Researcher: The surface our minibinder covers is a face of strands and neighbouring loops on a DUF3168 domain-containing protein from Rhodobacterales.

Target sequence: MDKGPALALQVAVIAALRADLSISELVADRIYDEPPEGAKFPYVRLGAIEPFPQRTSSTDGVRLMFGIEAHSRPIAGRVEATRINEAVIALLGGRTQALSLEGHRMVSLEWMTQTTGRETDGKSYLGITAFQALIEPSGS

Starting binder: SAEEEFIQLWAPQFVLKTFLERNDFPGITPEKKDEIRRLFREALAATDLAEKRRRVAIASAEFSKYSGPYLQ

Structure prediction before any mutation:
């Protein structure tokens, strides 16, 4: 199946997260698009990938927003979620070569924002980093 | 610039929607949660800057009624 840019991005992001040593030190192999029931903490989840609603450039590229979720437990607290967020930003922020896209080329990759918050179950913290990617079809 | 403001309005709404999707905040009914999800989707989808500003304000104000103790 020919992959659209969102699917190509999803595959590349998961692969990059799994290959990174700093992230592996924090979450081992617990990197998911959908965590299994009873997933052990901490873990990373690829959040939604959403298209930018209006193209603001003359290129043939598509602009996508995506987020990376850091899920942590209260014992490790905000510090663990923050550390995972920082490792993700270091891997992806401003580094177009961090992602190998099938059938596409990464034109830009920008860190947009991050946050952490206590989840309402009182038993976990959630960190979120958000990125903007501009992706073009590959000519090769 | 208008493009910079459009992007700056977009990114925080994405993060807030993610928190909403992962949590059940005290006092929020399932019907209200669905309403707030719709408000965020409409804010994210807006292609007109003035309309996006308006939708961002509505979605953020509605969500803040429930989220304050849990976000930084």
């Amino acid at each position: 199946m020919d992959k659209g840019p969102a699917l190509a991005l999803q595959v590349a992001v998961i692969a990059a997260l799994r290959a990174d040593l700093s992230i592996s030190e924090l979450v081992a192999d617990r990197i998911y698009d959908e965590p299994p029931e009873g997933a052990k903490f901490p873990y990373v989840r690829l959040g939604a990938i959403e298209p930018f609603p209006q193209r603001t450039s003359s290129t043939d590229g598509v602009r996508l927003m995506f987020g990376i979720e850091a899920h942590s437990r209260p014992i490790a607290g905000r510090v663990e979620a923050t550390r995972i967020n920082e490792a993700v930003i270091a891997l992806l922020g401003g580094r177009t070569q961090a992602l190998s896209l099938e059938g596409h080329r990464m034109v830009s990759l920008e860190w947009m924002t991050q946050t952490t918050g206590r989840e309402t179950d009182g038993k976990s913290y959630l960190g979120i980093t958000a990125f903007q990617a501009l992706i073009e079809p590959s000519g090769s | 610039s208008a493009e910079e403001e459009f992007i700056q309005l977009w990114a925080p709404q994405f993060v807030l929607k993610t928190f909403l999707e992962r949590n059940d905040f005290p006092g929020i009914t399932p019907e209200k949660k669905d309403e707030i999800r719709r408000l965020f989707r409409e804010a994210l989808a807006a292609t007109d800057l003035a309309e996006k500003r308006r939708r961002v304000a509505i979605a953020s104000a509605e969500f803040s009624k429930y989220s304050g103790p849990y976000l930084q």

How do they fit together?

Modeller: The binder's first helix lies across the strands, with Trp10, Phe14, Val15 and Phe19 against target side chains such as Met65 and Ile128. The binder loop that follows meets target Thr120. All structures and outcomes here are computed, from predicted complexes assessed at their interface, rather than measured.

Researcher: The first design substitutes I28L in a binder loop and S60T in helix 3. Neither original residue has a steady target contact. What happens?

Modeller: It ranks better than the start, and both are kept. The new side chains also stay off the target, but binder Leu44 now meets target Pro53, and the backbone of binder Ala46 hydrogen-bonds to target Gln54. Any benefit is probably indirect.

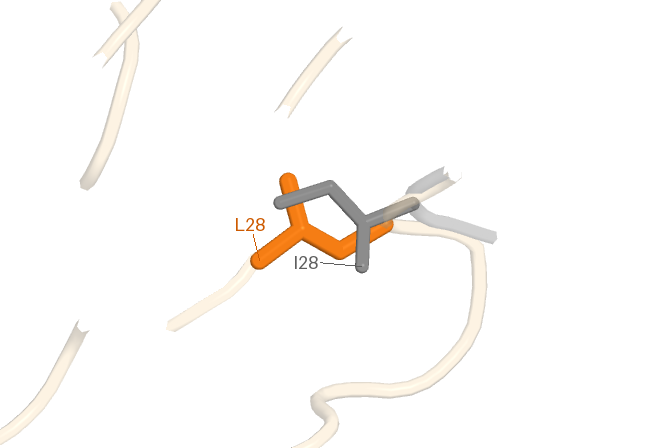
I28L is shown with the old side chain gray and the new one orange; target residues, blue in these close-ups, are too distant to be drawn. Throughout, dashed lines are the polar contacts of just the one model drawn; the description keeps to bonds found in a majority of the models.

Researcher: What about L71K and Q72M at the binder's tail? Leu71 grazes target Thr116 and Gly117, while Gln72 rests on target Arg78 and hydrogen-bonds to Thr116.

Modeller: By the model, this design is far less likely to bind than the best design so far. No reliable pose emerges. Methionine cannot replace glutamine's side-chain hydrogen bonding, which may contribute.

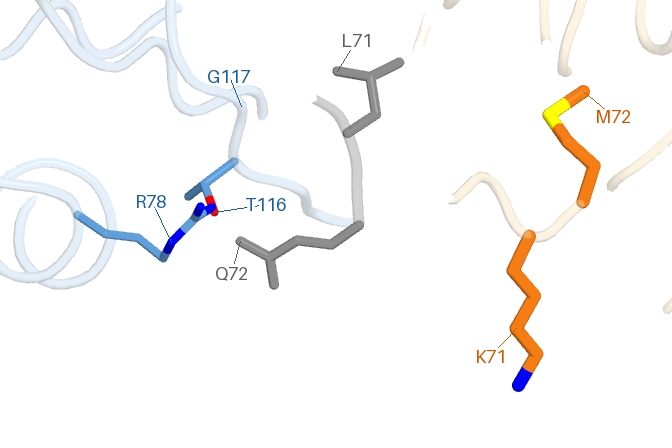
Q72M and L71K are laid onto the earlier pose beside target Arg78, Thr116 and Gly117.

Researcher: Take W10I, F14V, A46H and K52H. Binder Trp10 hydrogen-bonds to target Glu50 and packs around Phe52 and Met65. Binder Phe14 spans target Ala48, Glu50, Met65 through Gly67, and Ala130. Binder Ala46 bonds to target Gln54, which binder Lys52 skims.

Modeller: Predicted affinity is about unchanged, and the set is not kept. Ile10 touches target Phe52 and Pro53, Val14 retains Met65 and Ala130, and neither histidine holds a contact. New packing by binder Phe6 and Ala11 may offset the smaller side chains.

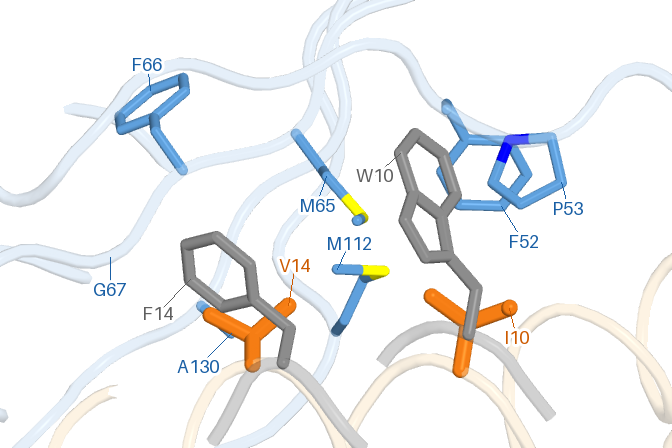
F14V and W10I appear with target Phe52, Pro53, Met65 and Ala130.

Researcher: Consider A11G, F14Y, F19P and F25D. Binder Ala11 sits on target Met65 and Met112, and Phe14 on its strand patch. Binder Phe19 covers target Thr115, Gly117, Leu126 and Ile128, and Phe25 touches target Thr120.

Modeller: The design ranks far worse, without a dependable pose. Glycine and proline both tend to destabilize helices, so helix 1 may suffer, though no single substitution can be blamed.

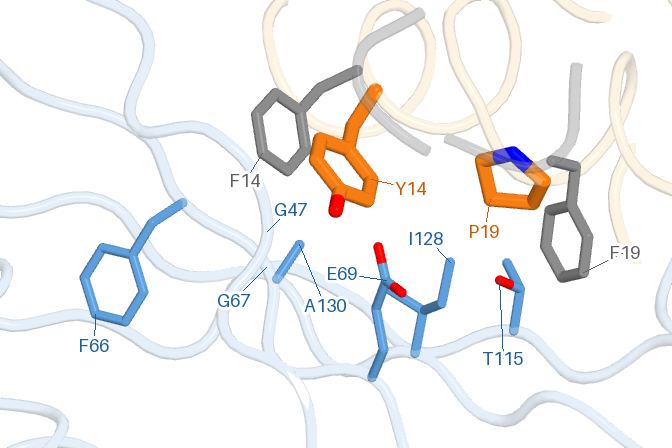
F14Y and F19P are shown near target Phe66, Gly67, Thr115 and Ile128.

Researcher: And E3F, I7S, W10F and L71F? Binder Glu3 forms a salt bridge with target Arg63, and Ile7 packs against target Phe52, Arg63, Met112 and Gln132. Trp10 bonds to target Glu50, and Leu71 brushes target Thr116.

Modeller: Predicted affinity falls sharply, and the binder's placement is uncertain. The set removes a charge partner, a nonpolar contact and a hydrogen-bond donor from one end of the helix, plausibly too much together.

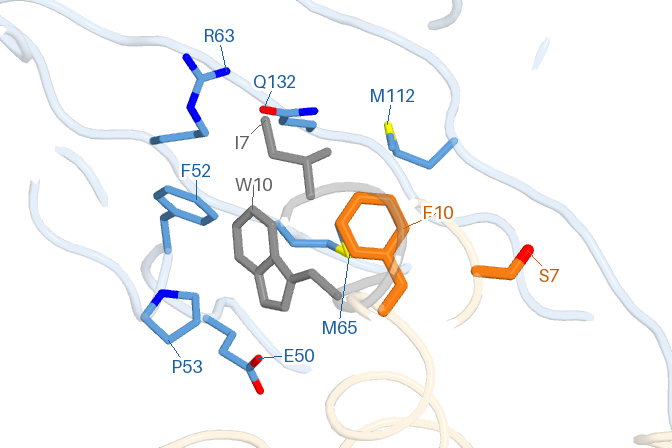
W10F and I7S are laid onto the earlier pose near target Glu50, Phe52, Arg63 and Met65.

Researcher: Next are L44K in helix 2 and S64D in helix 3. Leu44 leans on target Pro53, and Ser64 has no lasting contact.

Modeller: Predicted affinity increases, making this the best design so far. Lys44 forms a salt bridge with target Glu50, hydrogen-bonds to the Pro51 backbone and packs on Phe52. Asp64 stays clear, while binder Arg22 gains a salt bridge to target Glu119. Lysine's reach and charge seem the likelier cause, although the pair is not separated.

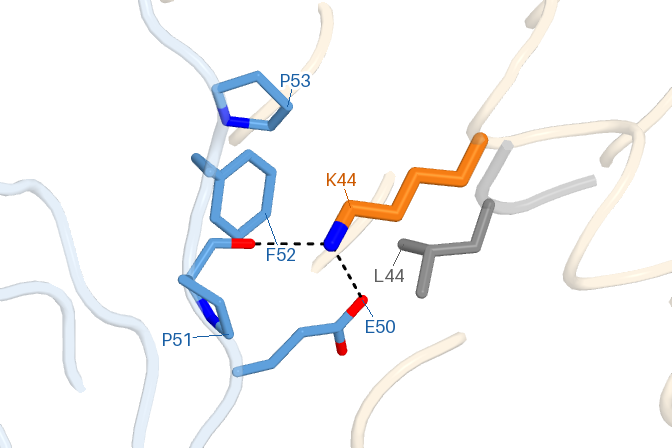
L44K is shown with target Glu50, Pro51, Phe52 and Pro53.

Researcher: How about Q13A in helix 1 with R55K, I58L and F63L in helix 3? None of these positions steadily touches the target.

Modeller: The set is predicted to improve binding, and it is carried forward. The replacements make no steady contacts either, so the interface offers no explanation. Alanine and leucine favor helices and might steady the fold.

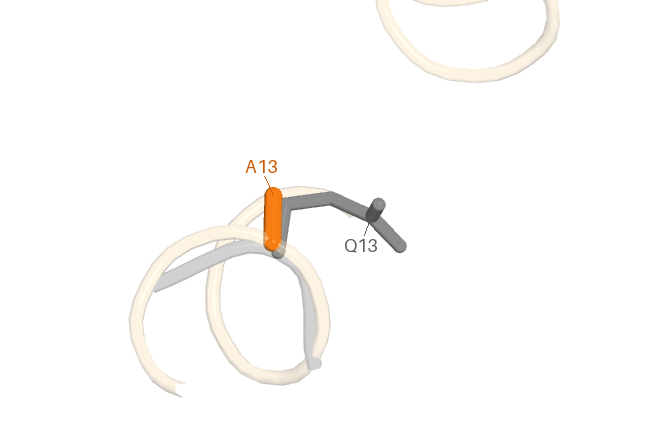
Q13A is shown, with no target residue close enough to draw.

Researcher: What do V15M and N23V do? Binder Val15 packs against target Thr115 and Ile128. Binder Asn23 hydrogen-bonds to target Glu119 and Thr120, including the latter's backbone.

Modeller: Predicted affinity is much lower, so both are dropped. Met15 reaches further, adding target Thr113 and Gln114, but Val23 only grazes the target loop. Binder Arg22 and Phe25 lose their contacts there too. Valine's inability to make side-chain hydrogen bonds probably loosens that region.

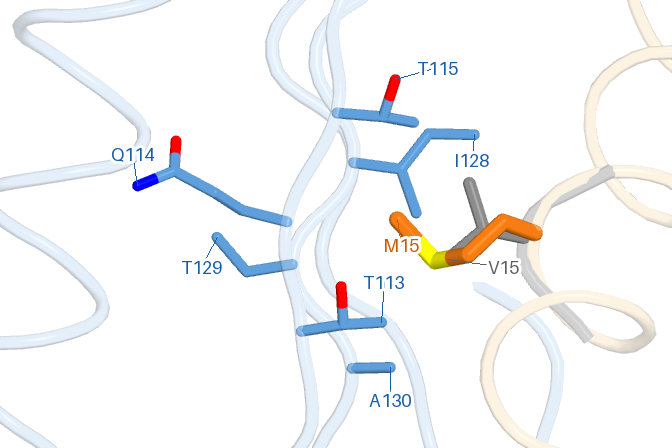
V15M appears with target Thr113, Gln114, Thr115 and Ile128.

Researcher: Now P12R and K17E. Binder Pro12 just reaches target Thr113, and Lys17 forms a salt bridge with target Glu50.

Modeller: This ranks far worse than the best design so far. Arg12 finds no steady partner, and Glu17 puts a negative charge beside Glu50. Binder Trp10 also loses its hydrogen bond to that glutamate. Turning attraction into repulsion is the likely cost.

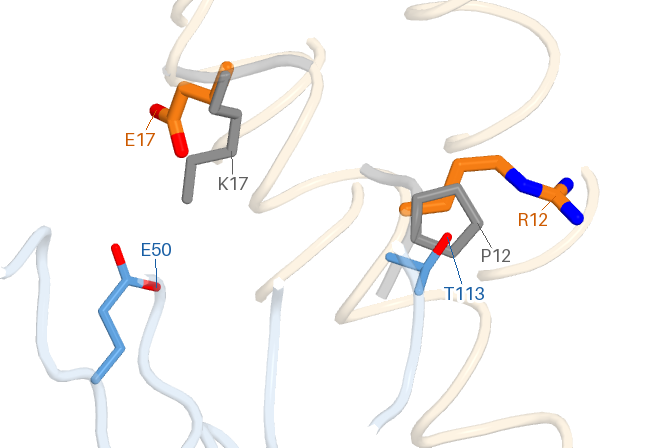
K17E and P12R are shown near target Glu50 and Thr113.

Researcher: Suppose we have I7Q, F14I, K17N and F25Y. Ile7 contacts target Phe52, Arg63 and Gln132, and Phe14 covers the patch around target Met65. Lys17 pairs with target Glu50, and Phe25 meets target Thr120.

Modeller: Predicted affinity decreases. Gln7 hydrogen-bonds to Gln132 and Tyr25 keeps Thr120, but Ile14 holds only Met65 and Asn17 loses the salt bridge. Since valine at 14 is tolerated in another combination, the missing charge may matter more.

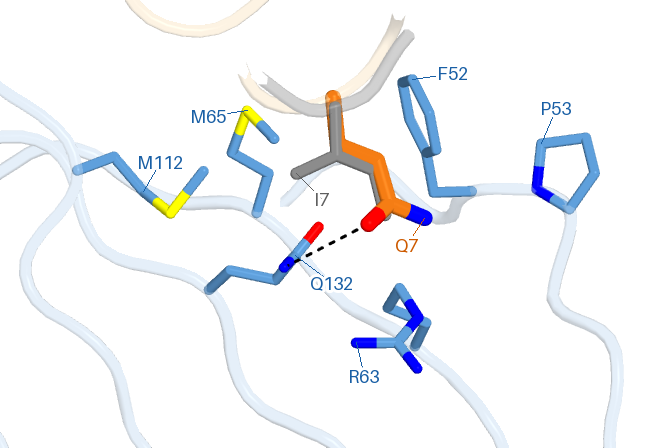
I7Q is shown among target Phe52, Arg63, Met65 and Gln132.

Researcher: What of R22F and N23S? Binder Arg22 pairs with target Glu119 but lies near the like-charged target Arg45. Asn23 bonds to target Glu119 and Thr120.

Modeller: The model makes binding much less likely. Phe22 packs on target Glu69, His71 and Leu126, while Ser23 scarcely reaches Glu119. New packing and relief from repulsion apparently cannot replace the polar links to the loop.

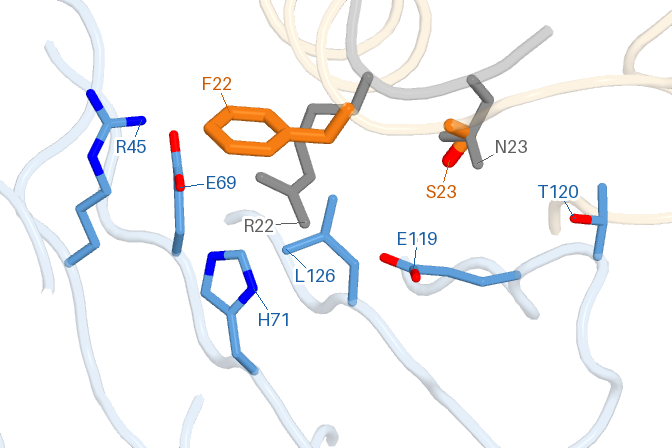
R22F and N23S appear with target Glu69, His71, Glu119, Thr120 and Leu126.

Researcher: Another design combines P12Y, F14H, K17L and R22S. Pro12 skims target Thr113, Phe14 lies on the strands, and Lys17 and Arg22 pair with target Glu50 and Glu119, respectively.

Modeller: Predicted affinity drops steeply. His14 hydrogen-bonds to Glu50 and the target Gly67 backbone, and Tyr12 still only skims Thr113. Neither Leu17 nor Ser22 can form a salt bridge, which may outweigh the histidine's new bonds.

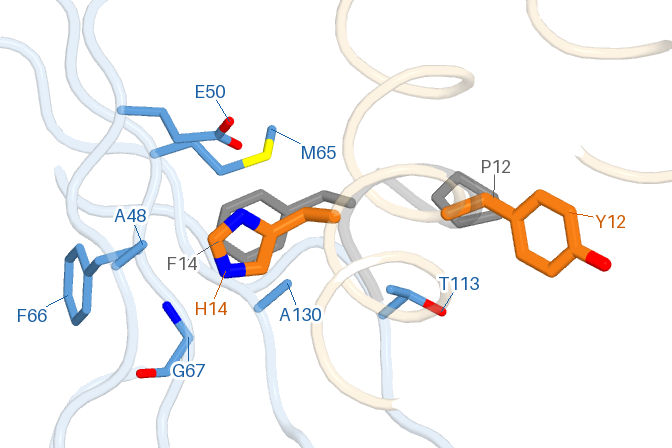
F14H and P12Y are shown with target Glu50, Met65, Gly67 and Thr113.

Researcher: And I7F with R22L? Ile7 packs against target Phe52, Arg63 and Gln132, while Arg22 pairs with target Glu119.

Modeller: It ranks worse. Phe7 keeps the same partners, and Leu22 settles on target Leu126. The salt bridge disappears, along with binder Asn23's hydrogen bond to Glu119, again suggesting that this loop favors polar partners.

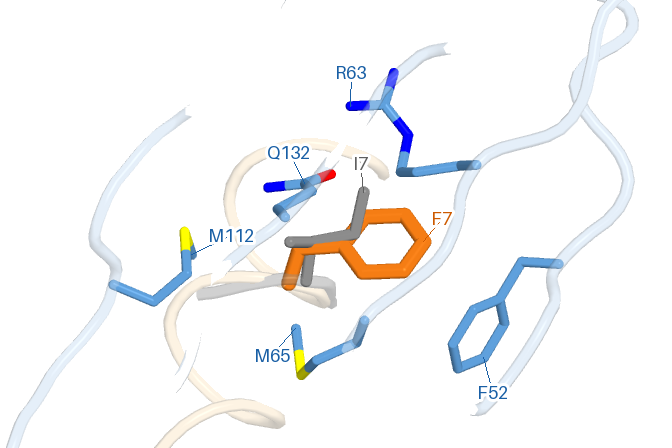
I7F is shown beside target Phe52, Arg63 and Gln132.

Researcher: What happens with N23D and D24S? Asn23 has its hydrogen bonds to target Glu119 and Thr120, and binder Asp24 lightly touches Thr120.

Modeller: They are predicted to impair binding greatly. Asp23 has only a bond from its backbone to Thr120, and Ser24 just brushes the loop. Binder Phe25 and Tyr70 lose their packing on Thr120. Aspartate resembles asparagine in shape, but lacks its side-chain donor and may repel Glu119.

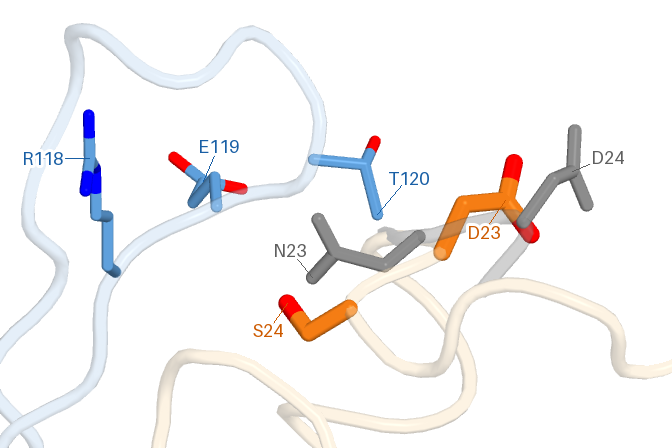
N23D and D24S appear with target Arg118, Glu119 and Thr120.

Researcher: Consider I7Y, A11M, P12S and F19V. Ile7 lies against target Phe52, Ala11 against target Met65 and Met112, and Pro12 near target Thr113. Phe19 spreads over target Thr115, Gly117, Leu126 and Ile128.

Modeller: The design ranks far worse. Tyr7 and Met11 still pack, and Ser12 has no steady contact, but Val19 hardly reaches Ile128. Binder Arg22 also trades target Glu119 for Glu69. Losing the broad ring at 19 is a plausible cause, though the bulkier residues could also shift the helix.

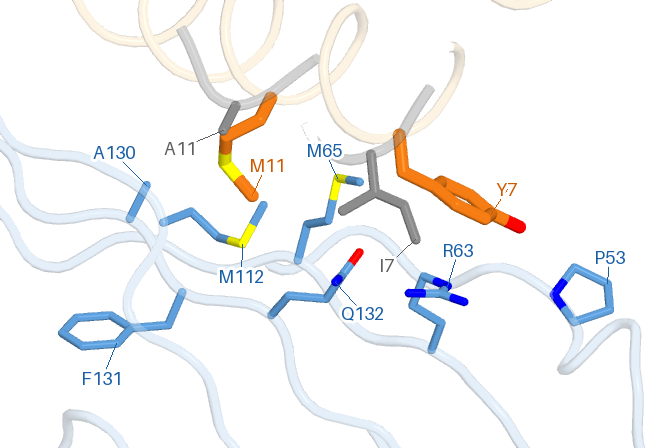
I7Y and A11M are shown near target Arg63, Met65, Met112 and Ala130.

Researcher: How do Q8R and N23A fare? Binder Gln8 grazes target Met112, and Asn23 bonds to the target's Glu119 and Thr120.

Modeller: Predicted affinity is lower. Arg8 gains a salt bridge to target Glu110, but Ala23 loses hold of the loop, as do binder Arg22 and Phe25. The new charge pair seemingly fails to compensate.

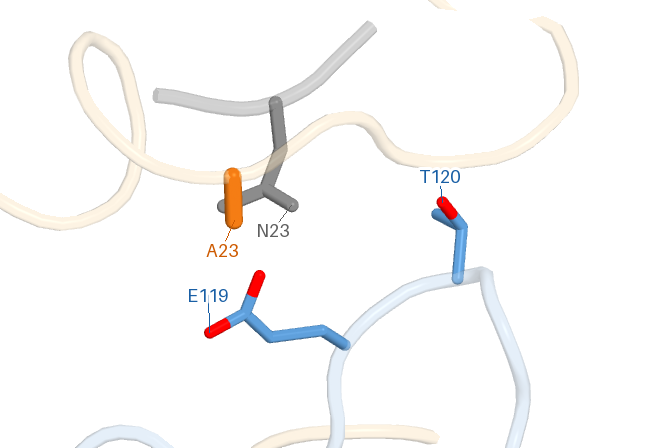
N23A is shown beside target Glu119 and Thr120.

Researcher: Which design is best overall, and what does this target want?

Modeller: The best carries I28L, S60T, L44K, S64D, Q13A, R55K, I58L and F63L. It ranks far better than the start and has a confidently predicted interface, although Lys44 is its only substituted residue in steady contact with the target.

Final binder: SAEEEFIQLWAPAFVLKTFLERNDFPGLTPEKKDEIRRLFREAKAATDLAEKRRKVALATAELDKYSGPYLQ

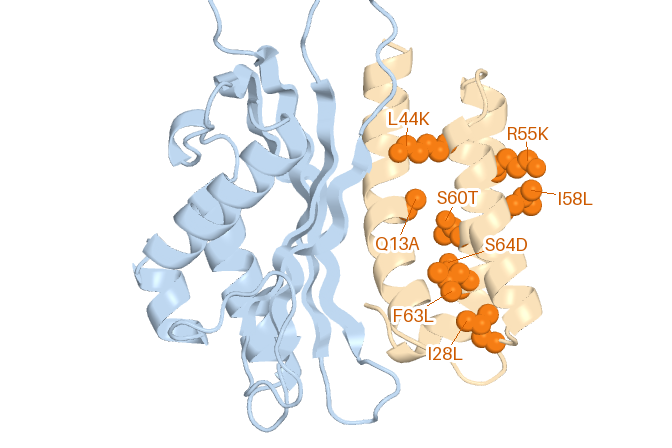
The whole final complex shows the target in pale blue, the binder in pale orange and side chains differing from the start as orange spheres.

Modeller: The predictions favor a nonpolar helix face on the target's strands, formed by binder Ile7, Trp10, Ala11, Phe14, Val15 and Phe19. Positions 10 and 14 tolerate smaller nonpolar residues in one combination, while 19 seems to need a broad side chain.

Around that face, they favor positive Lys17 and Lys44 beside target Glu50, Arg22 beside target Glu119, and Glu3 opposite target Arg63. At binder position 23 they favor asparagine, whose amide bonds to the target's Glu119 and Thr120. Every design replacing it ranks worse, though always with a second substitution. Binder Phe25 and Tyr70 pack on that same loop, and Gln72 on target Arg78.

They disfavor acidic residues facing those target glutamates, trading polar links for extra packing, and probably new glycine or proline in helix 1. Because the substitutions come in groups, these preferences for individual positions remain inferences.